# Binding an ArpU Family Regulator with a Helical Minibinder

The target is an ArpU family phage packaging/lysis transcriptional regulator from Brevibacillus. Its binding site spans several helices and loops, mixing hydrophobic and charged side chains.

Target sequence: MSTQEQAEKGIDQLFPRLQLSETKNEWKARQIERALQYSLDETERKIIGKKYLNPVRVSDIDVYLDLGLTKDQYYPKKKEAIFQIATALRII

Starting binder, 91 residues: PGKKEAAERIREELEEFLEEYPELEEAIRRAISVAEELAEEIEAGNEDIKWLIDKLEGEVLAVYIAAGFINPESARGLRERAMAYVRVLRQ

The predicted pose of the binder on its target:
Amino acid sequence: MSTQEQAEKGIDQLFPRLQLSETKNEWKARQIERALQYSLDETERKIIGKKYLNPVRVSDIDVYLDLGLTKDQYYPKKKEAIFQIATALRII
Amino acid sequence: PGKKEAAERIREELEEFLEEYPELEEAIRRAISVAEELAEEIEAGNEDIKWLIDKLEGEVLAVYIAAGFINPESARGLRERAMAYVRVLRQ
């Protein structure tokens, strides 16, 4: 599975009904890639990668323990990452 | 309104939204579950709740985004009301 396909499937878990898996929507795939590369900081990118770009479903607790974050560090970063992705997709 | 009431109002708003967006049931119920957990922690007197407020806001944001893809007018209403209650929670 390509990185683009992984990103689309992971983001569909985060935003049900966004239907990024439509193969004809290159613009959406490109905006996700740009957000991952340029909009998210390193911590935010790791959170999205582990939680949503992983084919195996994992809990939030497992993600932040693996990253060495406290819950007070993790949830604000996750919230910000979600906002940046939505902004890149122009749904905010 | 107090913080417990604010969490309960968010839950109630989300339950109304579930009726309008049954296809988003999983996302809405995740947000409801977090709001219920937050209300329970507040009633128990737990002051370490910032992380749970952040978690709740993230879940509500995800619902707003998904709903906005379907019907942005209804999503805007949820966002405005929910964010007012989130501000109460953070006071």

All structures and binding effects here are computed, not measured, and may be mistaken. Each variant is built from and compared with the incumbent, the best design so far.

## 1. G58D, L61M, F69Y

With G58D, L61M and F69Y, predicted affinity is far lower. In the starting binder, G58 grazes target K79 and I82, L61 rests on target I82 and F83, and F69 meets target L18, K28 and I91. The variant cannot be placed reliably, and the three effects cannot be separated.

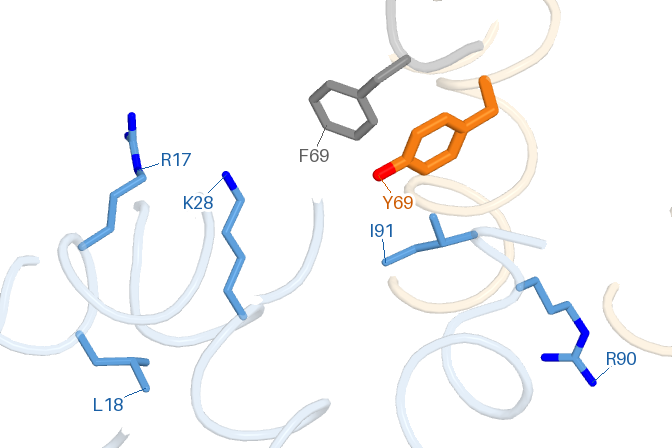
F69Y near target L18, K28 and I91, with the old side chain gray, the new one orange and target residues blue. Each close-up shows one of several predicted models, with close polar atoms joined by dashes; a bond that most other predictions lack is treated as absent in the text.

## 2. D54Y, A66K

Combining D54Y and A66K has a positive predicted effect, and both are carried forward. Binder Y54 keeps the aspartate's contacts with target Y75 and P76 but trades a salt bridge to K79 for packing. Where A66 touched target P16, the longer lysine lies against F15 and L18 and hydrogen-bonds to the L14 backbone. Either replacement could supply the gain.

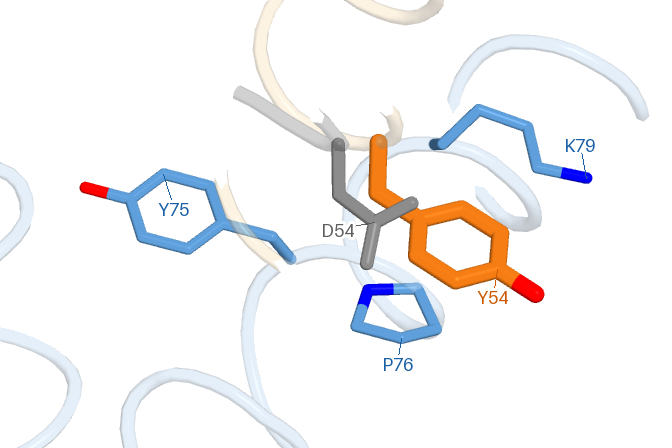
D54Y beside target Y75, P76 and K79.

## 3. K66L

K66L sends computed binding sharply down, leaving no dependable binding mode. Leucine could in principle pack against target F15 and L18, but its side chain cannot donate a hydrogen bond to L14. Lysine's reach and polar tip therefore seem important.

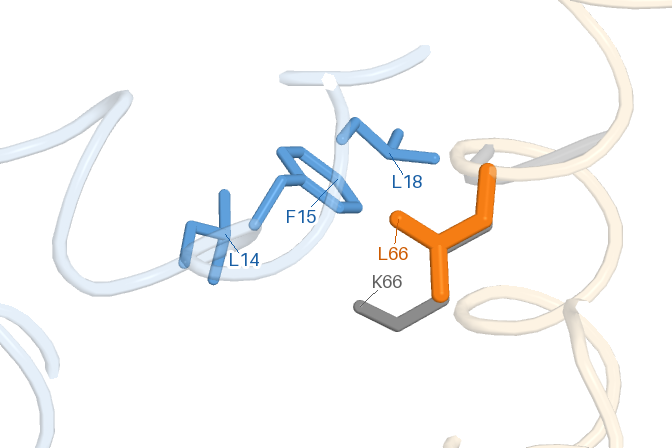
K66L overlaid on the incumbent's pose, with target L14, F15 and L18.

## 4. Y54F, R79A

The pair Y54F and R79A is far inferior by the score, and its placement is uncertain. One replacement takes the hydroxyl from the ring lying on target Y75, P76 and K79. The other removes the long side chain touching target I92. Either loss may be responsible.

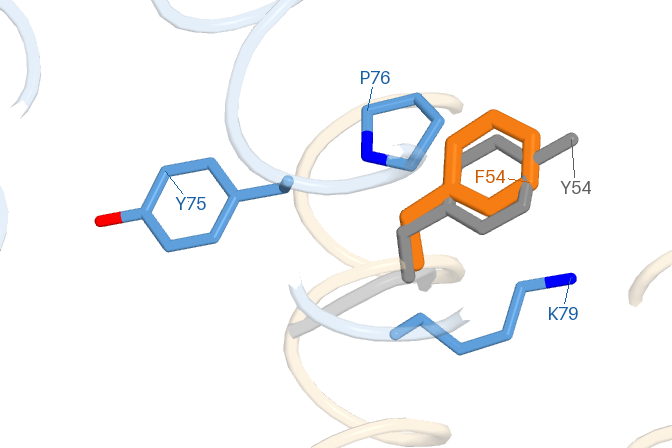
Y54F with target Y75, P76 and K79.

## 5. W51Y

With W51Y, predicted affinity decreases. The binder's tryptophan covers target K71, D72 and Y75. A smaller ring may cover that surface less well, although the variant yields no trustworthy structure to confirm this.

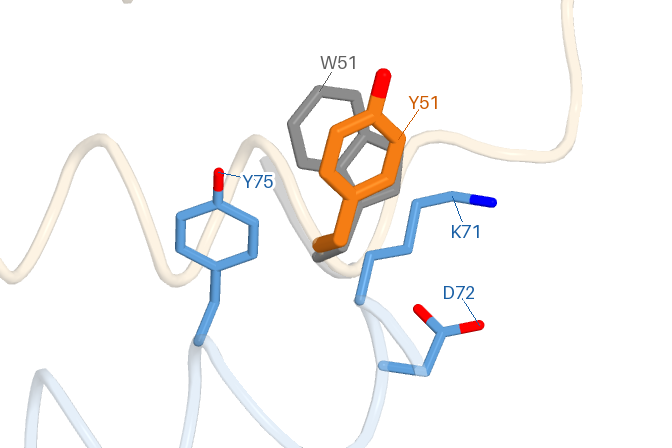
W51Y near target K71, D72 and Y75.

## 6. L61E, F69Q

L61E and F69Q together have a strongly negative predicted effect, and no clear pose emerges. The incumbent's L61 contacts target K79 and F83, while its F69 sits among target F15, L18, L20, K28 and L89. Polar replacements probably suit these largely hydrophobic surroundings poorly.

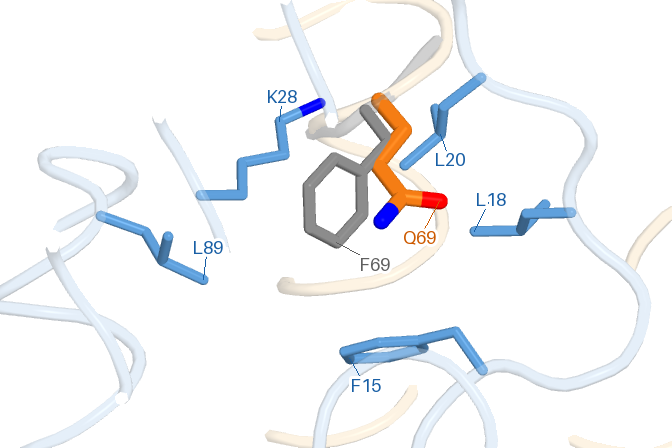
F69Q overlaid on the incumbent's pose, among target F15, L18, L20, K28 and L89.

## 7. D48Y, K66L

For D48Y with K66L, predicted affinity is much lower, with no reliable complex. The binder gives up the groups that form a salt bridge to target K71 and a hydrogen bond to target L14. Because K66L alone causes a large loss, this says little about D48Y.

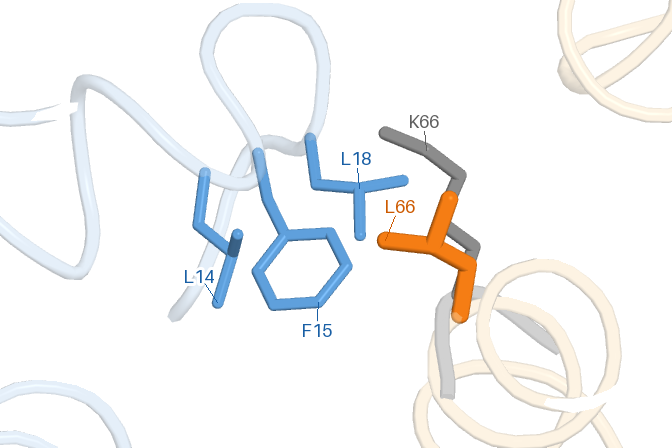
K66L superimposed on the incumbent's pose beside target L14, F15 and L18.

## 8. L61A

After L61A, computed binding goes down steeply, and the pose becomes uncertain. Alanine is nonpolar but lacks the leucine's reach toward target K79 and F83. This single replacement suggests that the position needs bulk as well as hydrophobicity.

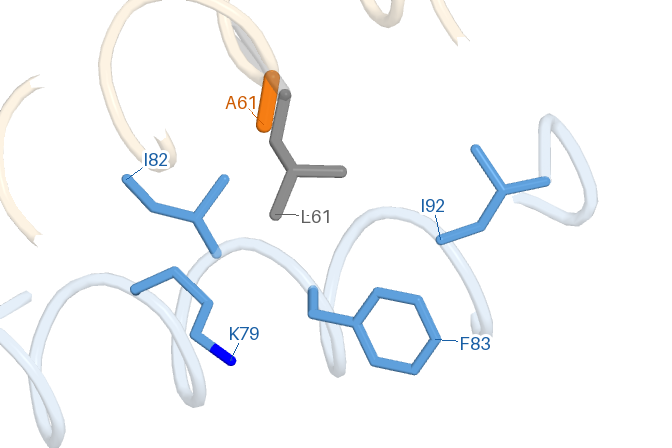
L61A with target K79, I82, F83 and I92.

## 9. E26Q, G58E, A62D

The variant carrying E26Q, G58E and A62D is greatly inferior by the score. The original residues make only glancing contacts: E26 with target R17, G58 with target K79 and I82, and A62 with target F15 and I82. Both variants that enlarge G58 fare badly, which could reflect crowding, but neither isolates it or gives a credible pose.

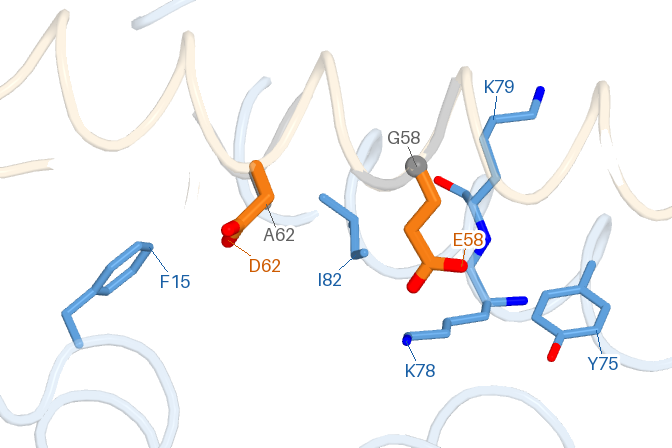
G58E and A62D overlaid on the incumbent's pose, near target F15, K79 and I82.

## 10. D48S, E57Q

D48S and E57Q leave predicted affinity about unchanged, so the incumbent stays. The salt bridges to target K71 and K79 disappear, and the binder sits differently. Its S48 has no stable partner, while Q57 hydrogen-bonds to target S39 and Q84. Similar outcomes can thus conceal different interfaces.

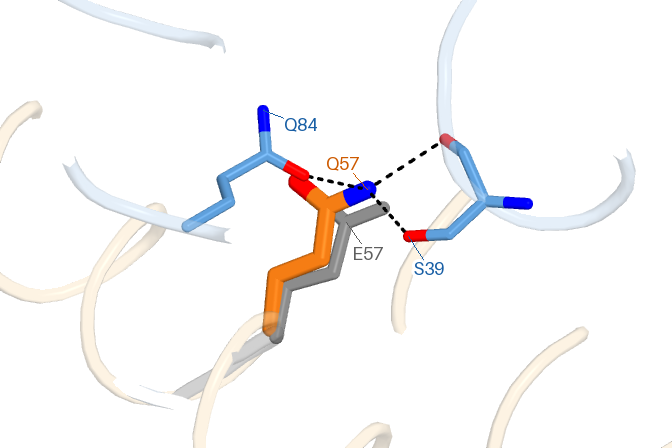
E57Q near target S39 and Q84, with the incumbent laid onto the new pose.

## 11. E57Y

With E57Y, predicted affinity decreases greatly, and the binder has no well-defined position. Tyrosine cannot preserve the glutamate's salt bridge to target K79. Since the glutamine variant loses that charge without a net penalty, albeit in another pose, the ring's bulk may also matter.

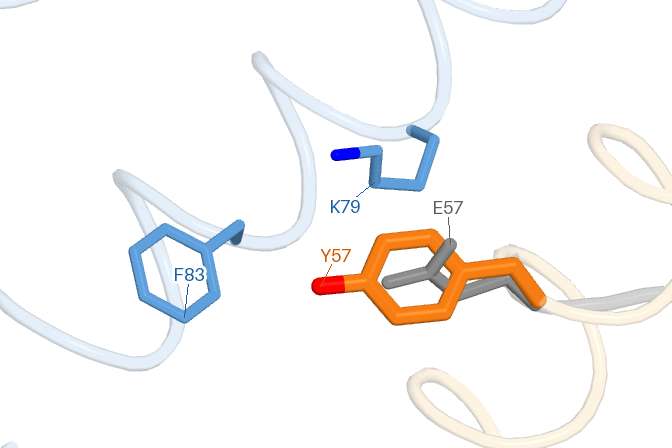
E57Y overlaid on the incumbent's pose beside target K79 and F83.

## 12. A62E

With A62E, predicted affinity increases greatly, making this variant the incumbent. Alanine only brushes target F15 and I82, whereas glutamate packs against target L14 and Y52 and hydrogen-bonds to Y52. Reaching this polar partner plausibly explains the gain. The aspartate in variant 9 may be too short, or its companion replacements may mask a benefit.

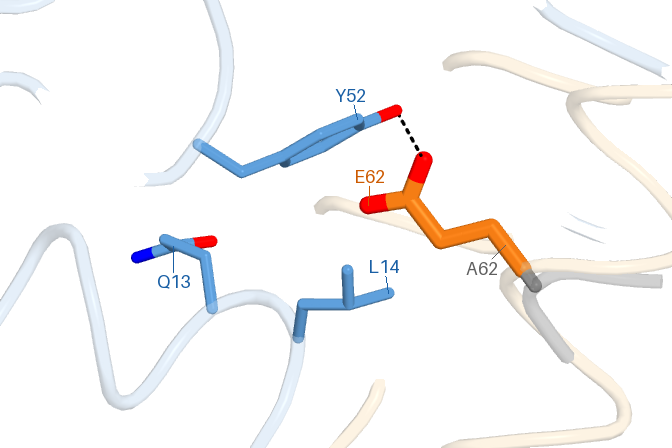
A62E with target Q13, L14 and Y52.

## 13. P72L, R79Y

When P72L joins R79Y, computed binding goes up, and both are kept. Binder P72 has no lasting contact, but leucine reaches target I91. Binder R79 now only skims target I92, whereas tyrosine settles against it. Better coverage of these terminal isoleucines is a likely cause, though neither replacement can be credited alone.

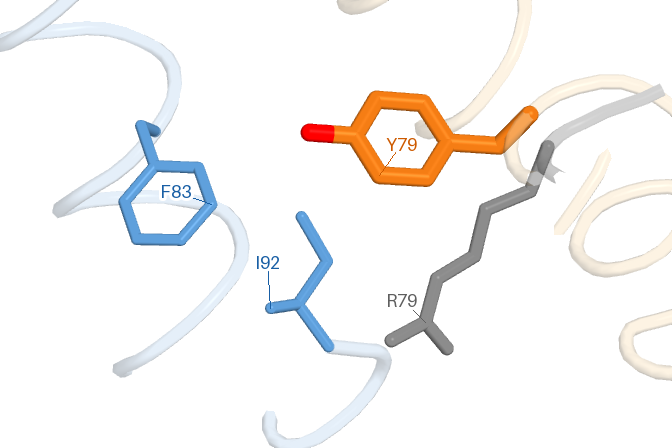
R79Y beside target F83 and I92.

## 14. L72H, Y79R

The predicted effect of L72H with Y79R is negative. Packing against target I91 and I92 dwindles to marginal contact, and binder L61 loses target I82. This supports the inference that the target's C-terminus prefers hydrophobic partners.

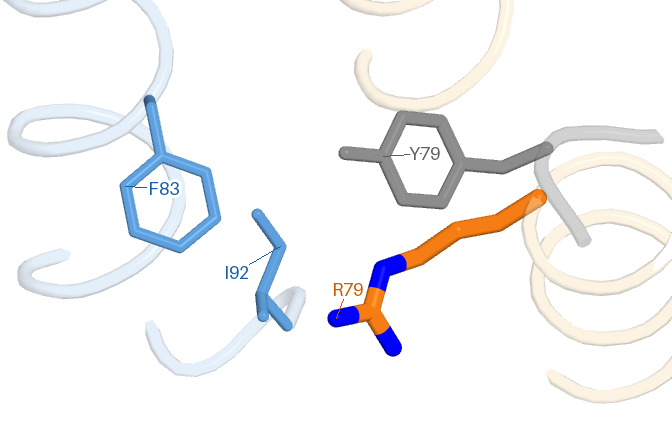
Y79R beside target F83 and I92.

## 15. P1M, Y54D, Y64V

The combination of P1M, Y54D and Y64V is superior by the score and becomes the incumbent. Binder position 1 has no persistent contact before or after. The restored D54 touches target Y75 and P76 but lacks tyrosine's contact with K79. Binder V64 gives up most of tyrosine's packing on target I91 and I92, along with a backbone hydrogen bond to I91.

These losses do not explain the gain. However, binder R76 now hydrogen-bonds to the backbone of target R90 and I91, perhaps because valine leaves it room.

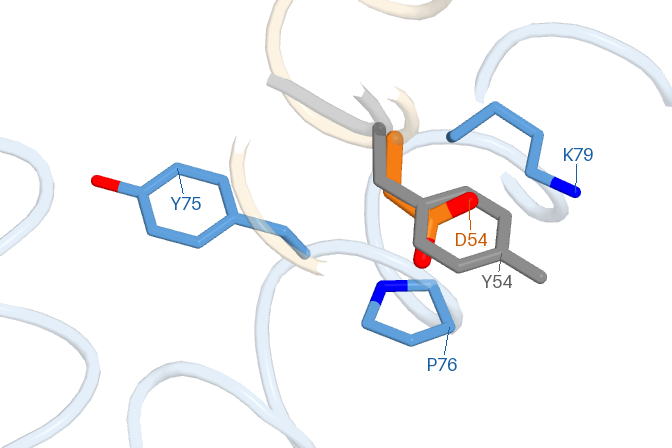
Y54D with target Y75, P76 and K79.

## 16. Y79F

After Y79F, computed binding is about level, and the replacement is not kept. Phenylalanine preserves the contact with target I92 and adds one with target F83. The ring therefore appears sufficient without its hydroxyl.

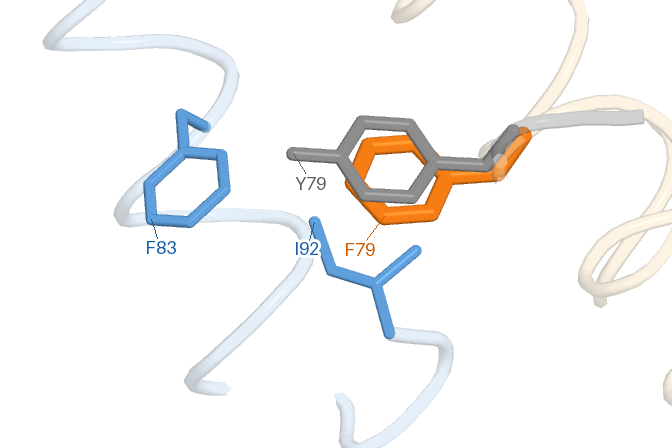
Y79F near target F83 and I92.

## What the target wants from a binder

Variant 15 is the best overall, with far higher predicted affinity than the start and a confidently modelled interface. Its net replacements are P1M, A62E, Y64V, A66K, P72L and R79Y.

Final sequence: MGKKEAAERIREELEEFLEEYPELEEAIRRAISVAEELAEEIEAGNEDIKWLIDKLEGEVLEVVIKAGFINLESARGLYERAMAYVRVLRQ

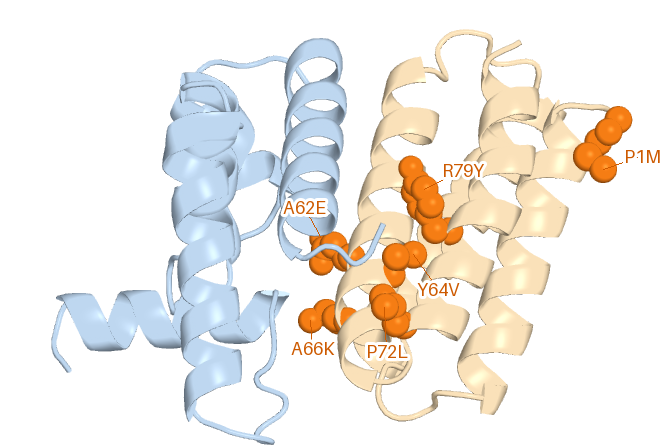
The final complex, with the target pale blue, the binder pale orange and side chains that differ from the start as orange spheres.

The predictions favor a hydrophobic face on the binder's third helix: W51 against target K71, D72 and Y75, L61 against target I82 and F83, and I65 and F69 against target F15 and I91. Single replacements support the large side chains at 51 and 61, while I65 is untested and F69 changes only in combinations.

They also favor long polar side chains beside this face. Binder E62, which reaches target Y52, gives the clearest single gain. Lysine is strongly preferred to leucine at 66, although its contacts are not evident in the final model.

On the fourth helix, the predictions favor leucine at 72 and an aromatic ring at 79 to cover target I91 and I92, with binder R76 bonding to the nearby backbone. Position 54 need not be aromatic. They disfavor smaller side chains at 51 or 61, tyrosine at 57 and, as tested in pairs, polar replacements at 61 and 69 or at 72 and 79.